User: The target is protein sleepless from Meganyctiphanes norvegica: MKLLLTAVALAALIHQCTSQRGVKCYRCCNDLSTCPNEPLDPDCGNPHYSNPDYLYSRFNWDYCVTQVFTDGYNEGTVYRDSNVGFRNTDDDCNVWDGGVSCYCHEDACNTNLCEHCLT

The starting binder is a nanobody, numbered sequentially along its chain: QVQLVESGGGLVQAGGSLTLSCVASGRPGFLAIQGWFRQAPGKEREFVAAINAPDGLTNYADSVKGRFTISRDDAKNTVYLQMNSLKPEETAVYYCAASHLIIAYVDADDYSYWGQGTQVTVSS

Modelled complex:
Amino acid sequence: MKLLLTAVALAALIHQCTSQRGVKCYRCCNDLSTCPNEPLDPDCGNPHYSNPDYLYSRFNWDYCVTQVFTDGYNEGTVYRDSNVGFRNTDDDCNVWDGGVSCYCHEDACNTNLCEHCLT
Amino acid sequence: QVQLVESGGGLVQAGGSLTLSCVASGRPGFLAIQGWFRQAPGKEREFVAAINAPDGLTNYADSVKGRFTISRDDAKNTVYLQMNSLKPEETAVYYCAASHLIIAYVDADDYSYWGQGTQVTVSS
Repeated sequence: MKLLLTAVALAALIHQCTSQRGVKCYRCCNDLSTCPNEPLDPDCGNPHYSNPDYLYSRFNWDYCVTQVFTDGYNEGTVYRDSNVGFRNTDDDCNVWDGGVSCYCHEDACNTNLCEHCLT
Repeated sequence: QVQLVESGGGLVQAGGSLTLSCVASGRPGFLAIQGWFRQAPGKEREFVAAINAPDGLTNYADSVKGRFTISRDDAKNTVYLQMNSLKPEETAVYYCAASHLIIAYVDADDYSYWGQGTQVTVSS
């Protein structure tokens, strides 16, 4: 009984970890000064971004983000990553003075420049 | 090129209150995430609170929720941490941090800018 309960408990923990595997997101930035801690890819700002070398997942992180600086000091910077927290609502867009961010919940979904948020 | 300076730390009795301030200077630009961390002696730096500048959403560590409040004054480039009902285990150096990016607010390694810290001591 002890071994069976231990095996069942271990299987449940393994299943819980795999069930909570984070979504796969592109992680990059095209500007070193704005993003000193992020993987640099000059192509991060391309529409329809799809570089598979920059596709990552994090445990318990369940959406992808794109942030585009459209004005101001950081204009032209594009940042892509996985995330958790703040955006646990149905809102897909955040438009602010000088930029836009958008969110999605499927593997490899953060490929655009949040153009749909600017309509 | 962003400098963060904390103030407002000090000695307070358990159950007391303090307000910490963090002023951003230099050429801060847009700071999307601003937050507070703390580090007690012999412990790792831990998340306390964060605020998302674009929409004002806030998040707190479970241990401080309901007692601490983070807020911003955009005109002064200042973020505040109101700390109420302080406990002795909250004695630590408190650091403010910021990023231009919409990072995961709990991970200290994702923040680009850090203040020098301000000591908070809560006596029994």

Where do they meet?

Advisor: The binder's CDR3 loop makes backbone hydrogen bonds to target strand residues Q67 and N83, and rests against target C35, E38, F69 and Y79. CDR1 and CDR2 reach target W96, F86 and R87. Every structure and outcome here is computed, with no binding measured.

User: The first round is D55→Y in CDR2, where the aspartate forms a salt bridge with target R87. How does it compare with the start?

Advisor: Its predicted affinity falls far short, and it has no reliable pose. Tyrosine removes the charge and adds bulk, and either could be responsible. The start remains the parent sequence, the best so far.

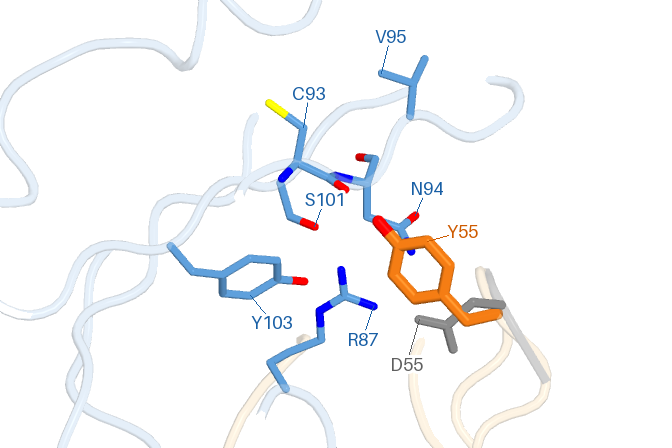
D55→Y overlaid on the earlier pose near target R87 and N94, with the old side chain gray, the new one orange and target residues blue. Only one of the repeated predictions is pictured each time, with dashes for its possible hydrogen bonds; the text goes by what most predictions agree on, which may be fewer bonds.

User: H100→R changes a CDR3 residue whose backbone bonds to target Q67. Is it true that binding weakens?

Advisor: No, it is predicted to strengthen, and this becomes the parent sequence. Arginine keeps that bond and adds one to target N74, although binder F30 loses its packing on target W96. The longer side chain's reach probably helps.

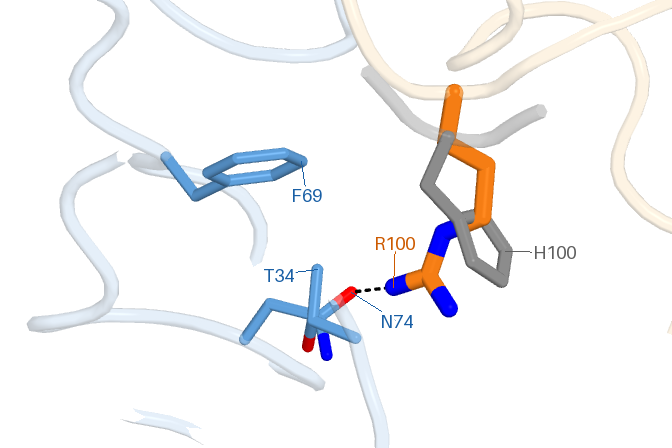
H100→R beside target T34, F69 and N74.

User: Estimate the effect of G29→F + F30→W + L57→F. G29 and F30 graze target W96, D97 and G98, while L57 lies against target F86.

Advisor: It likely impairs binding. Binder W30 gains a hydrogen bond to target D71 and F57 extends to target N88, while F29 finds no lasting partner. The added contacts do not explain the decline.

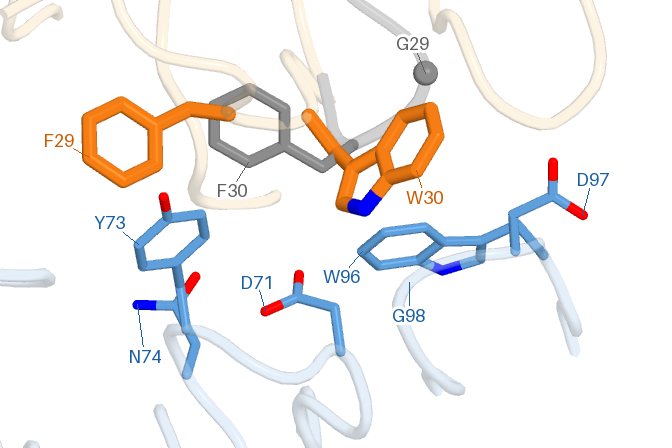
F30→W and G29→F near target D71, Y73 and W96.

User: What happens with L31→Y + L101→I + I103→V? L31 brushes target W96, L101 sits against target C35, F69 and Y79, and I103's backbone bonds to target N83.

Advisor: Predicted binding drops sharply. Binder I101 keeps the leucine's partners and Y31 stays peripheral, but V103 loses its bond to target N83. That makes position 103 a suspect, though it is not tested alone.

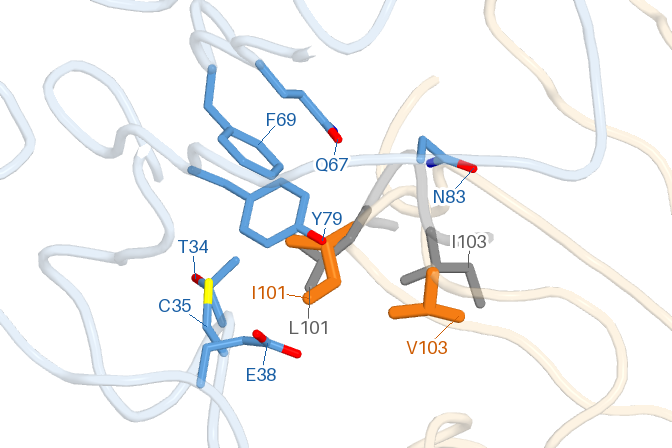
L101→I and I103→V near target F69, Y79 and N83.

User: In CDR1, binder R27 leans on target Y73. How does R27→M compare?

Advisor: It falls short of the parent sequence in the predictions. Methionine makes no persistent contact, and binder R100 loses its bond to target N74. Arginine's flat, charged tip may suit the tyrosine ring better.

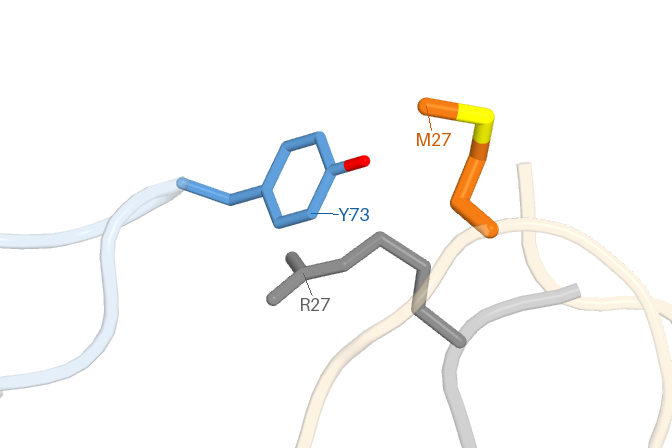
R27→M beside target Y73, with the old binder overlaid on the new pose.

User: In the current parent sequence, D55 rests on target N94. Would a colleague be right to expect weaker binding from D55→L?

Advisor: Yes, according to the predictions. Leucine touches target N94 and Y103, while binder I102 slips off target W96. With tyrosine also disfavored, this position seems to prefer a small acidic residue, even when no salt bridge shows.

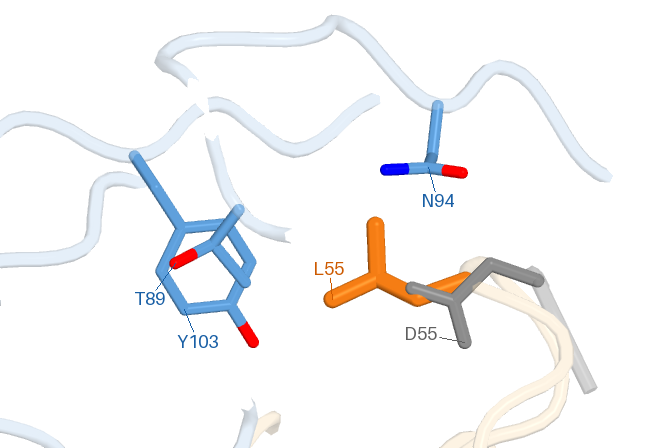
D55→L near target T89, N94 and Y103.

User: Does D55→I + L57→F + N59→R + Y105→Q improve, impair or maintain binding? D55 contacts target N94, L57 target F86 and Y105 target V84, while N59 skims target G85 and F86.

Advisor: It likely impairs it severely. Binder I55 and F57 keep their partners, R59 remains marginal, and Q105 loses contact. Giving up the aspartate and the aromatic ring may both cost something.

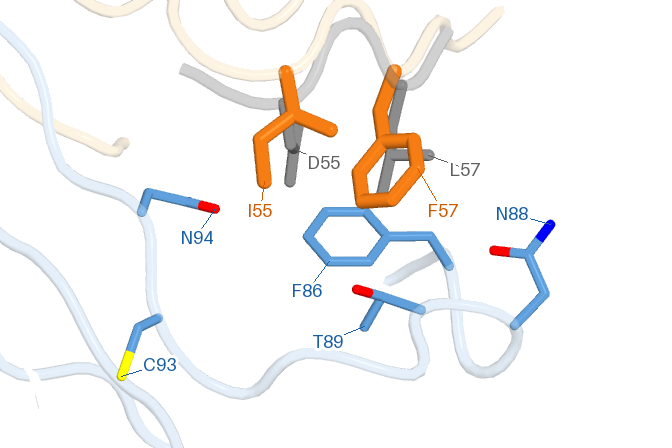
L57→F and D55→I near target F86, N88 and N94.

User: Suppose we introduce G29→P + F30→L + P54→R + I103→L. G29 and F30 graze the target's W96 loop, P54 lies on target N94 and W96, and I103 bonds to target N83.

Advisor: Computed binding decreases greatly, with no dependable pose to inspect. Adding one proline and removing another could reshape CDR1 and CDR2, but no single substitution can be blamed.

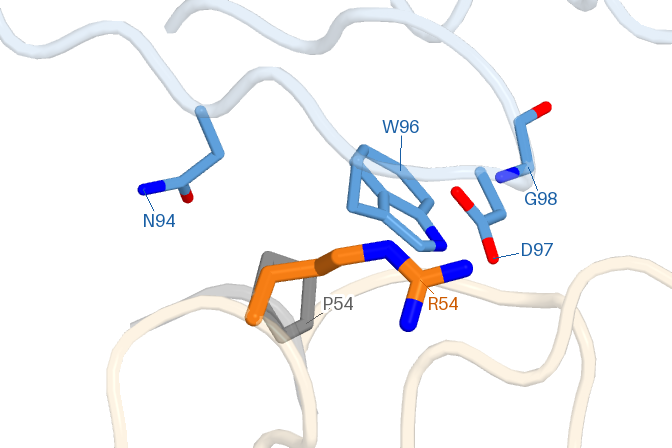
P54→R overlaid on the earlier pose near target N94 and W96.

User: How does L31→H + P54→Q + A104→H compare? L31 brushes target W96, P54 rests on target N94 and W96, and A104 touches target W61.

Advisor: Its predicted affinity is lower. Binder Q54 adds hydrogen bonds to target S101 and Y103, but H31 loses contact, H104 shifts to target N83, and I102 loses packing on target Q67 and W96. Disturbing CDR3 may outweigh the new bonds.

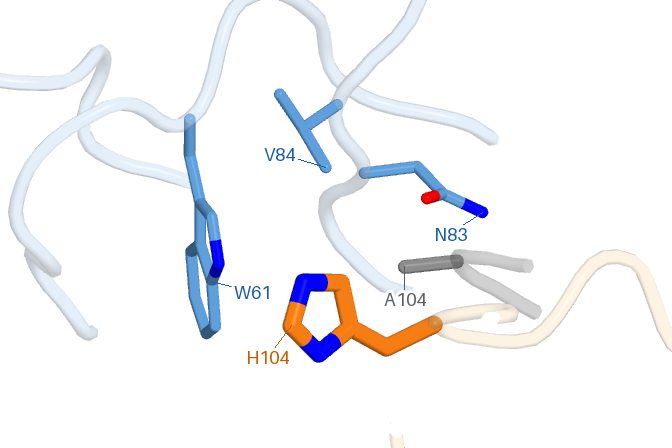
A104→H near target W61, N83 and V84.

User: Next is I102→L + D110→R + S112→I. I102 touches target V65, Q67 and W96, with backbone bonds to Q67 and N83. D110 sits near the like-charged target E38, and S112 has no regular partner. Is binding poorer?

Advisor: No, it is predicted to be stronger, and all three substitutions enter the parent sequence. Binder L102 keeps the backbone bonds and I112 meets target P36. R110 forms salt bridges with target E38 and D81 and a hydrogen bond to target Y79, despite nearby target R27 and R58. Turning repulsion into attraction plausibly helps, though this round cannot separate the contributions.

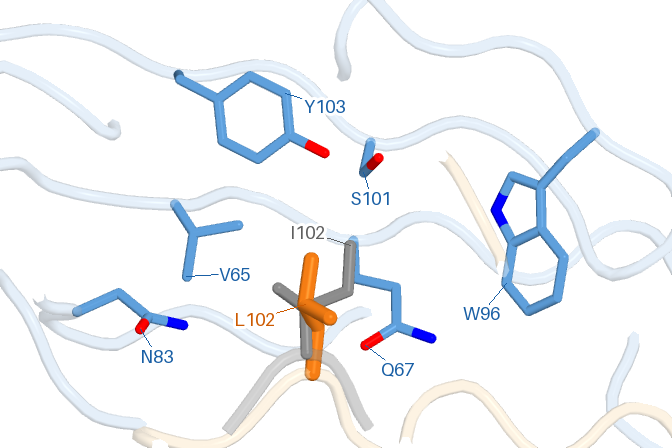
I102→L near target V65, Q67, N83 and W96.

User: Estimate L31→T + L101→P + R110→Y. L31 skims target W96, L101 fits against target C35, E38, F69 and Y79, and R110 pairs with target E38 and D81.

Advisor: It likely impairs binding greatly, and no trustworthy pose emerges. Proline could distort the backbone beside the bonds to target Q67, and tyrosine cannot form salt bridges.

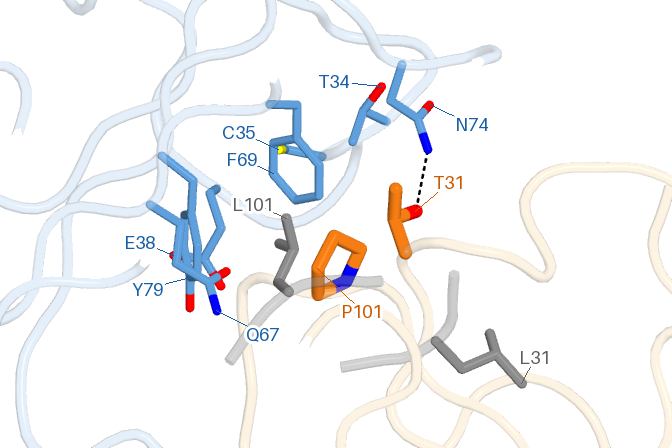
L101→P and L31→T with target C35, E38, F69 and Y79.

User: What about R27→N + F30→Y + L31→Y + R100→Y? Binder R27 grazes target Y73 and L31 target W96. F30 covers target D71 and W96 through G98, and R100's backbone bonds to target Q67.

Advisor: Predicted binding decreases. Binder Y100 gains packing on target T34, F69, Y73 and N74, but Y30 loses target D71 and Y105 leaves target V84. N27 and Y31 remain marginal. The contacts do not single out a cause.

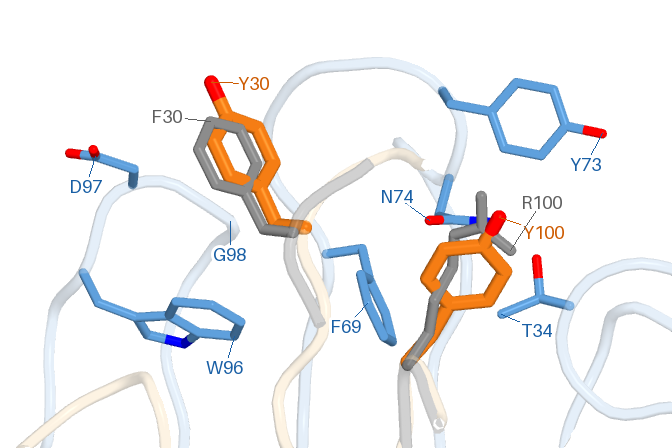
F30→Y and R100→Y near target F69, Y73 and W96.

User: How does R100→L + L101→I + A104→G + I112→V compare? R100 bonds to target Q67, L101 occupies the patch around target F69, A104 touches target W61, and I112 target P36.

Advisor: It is predicted to outperform the parent sequence and replaces it. Binder L100 keeps the backbone bond and adds packing on target T34 and F69, a plausible hydrophobic gain, though not an isolated one. I101 and V112 retain their partners, while G104 makes only glancing contact. Isoleucine at 101 thus seems tolerated, pointing to the other substitutions in the fourth round.

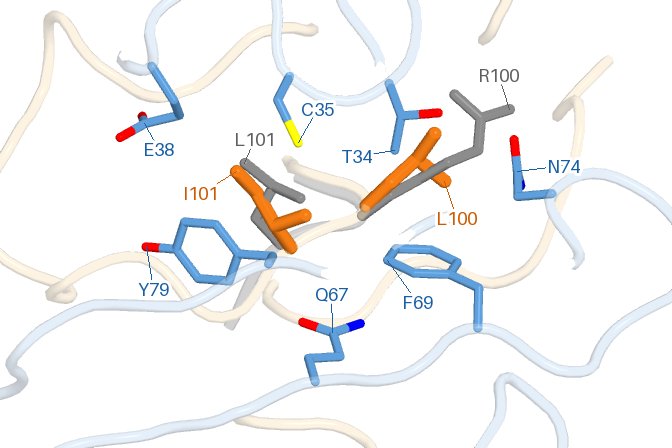
L101→I and R100→L near target T34, F69 and Y79.

User: I101 nestles against target C35, E38, F69 and Y79. Is it true that I101→H binds more poorly?

Advisor: Yes, that is the prediction. Histidine hydrogen-bonds to target E38 and the backbone of target T34 but loses target F69, and binder L102 loses its bond to target N83. An aliphatic side chain probably fits this partly aromatic patch better.

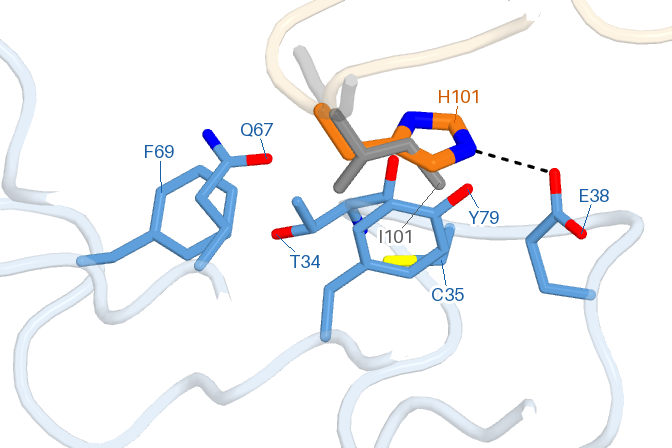
I101→H near target T34, E38, F69 and Y79.

User: Estimate P28→I + Y105→L + D107→F + R110→L. P28's backbone bonds to target N74, Y105 touches target V84, D107 pairs with target R58 and rests on target W61, and R110 pairs with target E38 and D81.

Advisor: It likely impairs binding heavily, leaving no credible pose. Hydrophobic residues replace both charged ones, so lost salt bridges are a reasonable suspicion.

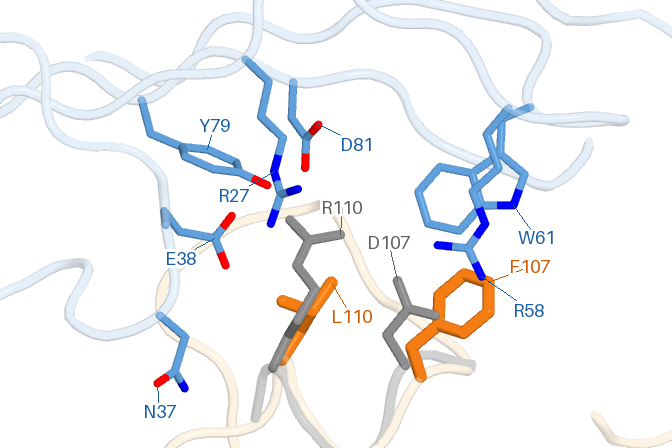
R110→L and D107→F overlaid on the earlier pose near target E38, R58 and D81.

User: What happens with L31→V + D55→Y + Y105→F? L31 brushes target W96, D55 again pairs with target R87, and Y105 meets target V84.

Advisor: Modelled binding falls steeply. The pose shifts, with binder Y55 on target N88 and T89 and F105 on target F86, while V31 stays peripheral. The salt bridges to target R87 and R58 disappear. This echoes D55→Y alone, though the other substitutions may contribute.

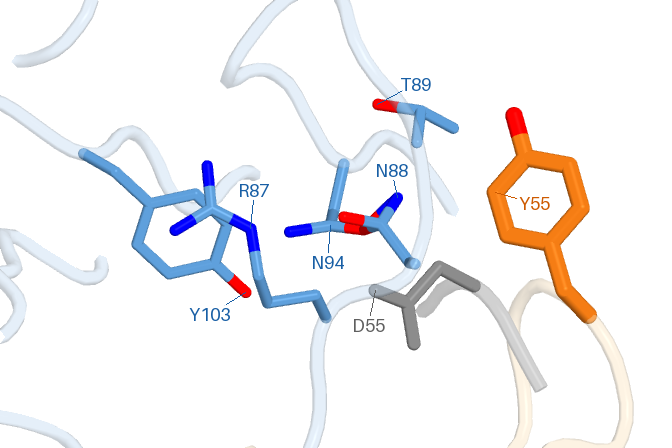
D55→Y near target R87, N88 and T89.

User: R110 pairs with target E38 and D81 and bonds to target N37 and Y79, yet lies near target R27 and R58. How does R110→E compare?

Advisor: It falls far short in predicted affinity. Glutamate loses those bonds and faces the like-charged target E38, and the salt bridges of binder D55 and D107 also vanish. This lone substitution suggests that the target's acids matter more here than its arginines.

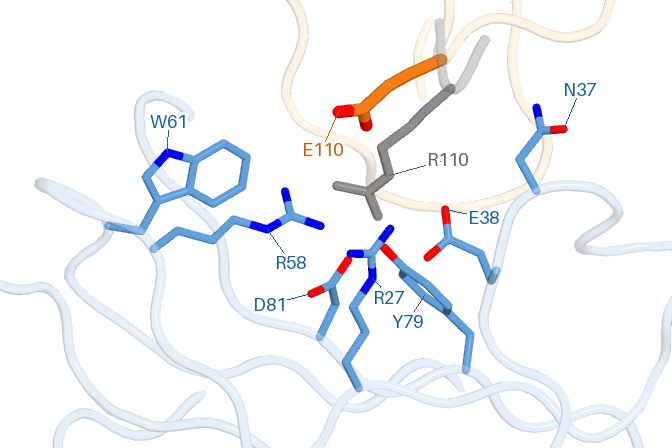
R110→E among target R27, E38, R58 and D81.

User: Would P28→I + A32→F + P54→T + L102→M weaken binding? P28 bonds to target N74, A32 and P54 touch target W96, P54 also target N94, and L102's backbone bonds to target Q67 and N83.

Advisor: Yes, greatly, in the predictions. Binder M102 keeps its backbone bonds, F32 reaches target Q67, and T54 hydrogen-bonds to target N94. However, I28 loses contact, F30 leaves target D97 and G98, and A53 leaves target W96. Added bulk and lost prolines may unsettle these loops.

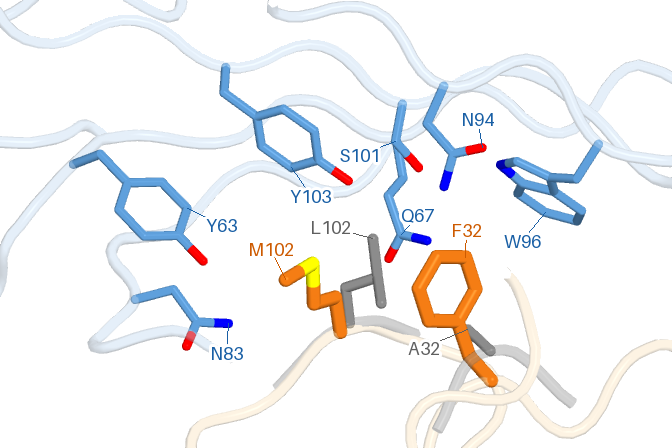
L102→M and A32→F near target Q67, N83 and W96.

User: Which design is best overall, and what does this target want?

Advisor: The best carries H100→L + L101→I + I102→L + A104→G + D110→R + S112→V and is predicted to bind far better than the start: QVQLVESGGGLVQAGGSLTLSCVASGRPGFLAIQGWFRQAPGKEREFVAAINAPDGLTNYADSVKGRFTISRDDAKNTVYLQMNSLKPEETAVYYCAASLILIGYVDADRYVYWGQGTQVTVSS

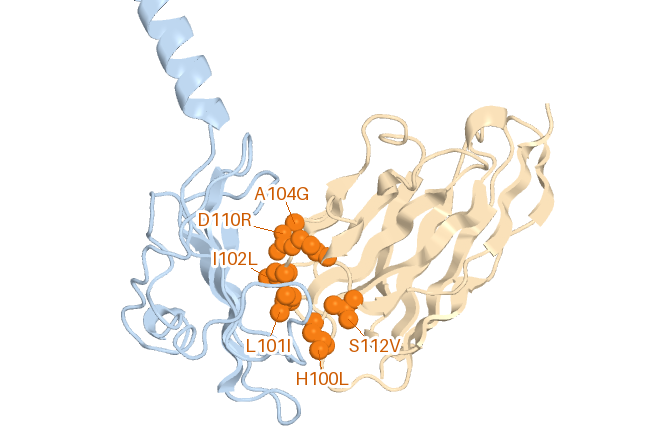
The final complex, with the target pale blue, the binder pale orange and side chains that differ from the start as orange spheres.

The predictions favor a CDR3 with aliphatic residues at binder positions 100 to 102, packing around target F69 and Y79 while its backbone bonds to target Q67 and N83. They favor arginine at 110 facing target E38 and D81, and aspartate at 55 near target R87.

The best design also keeps binder D107 against target R58, Y105 on target V84 and P28 by target N74, with F30, A32, A53 and P54 around target W96 and V112 on target P36. These individual roles are less certain, since none is changed alone.

The predictions argue against an acid at binder position 110, histidine at 101, methionine at 27 and large uncharged residues at 55. Added contacts alone are a poor guide, especially when they displace existing backbone bonds or salt bridges.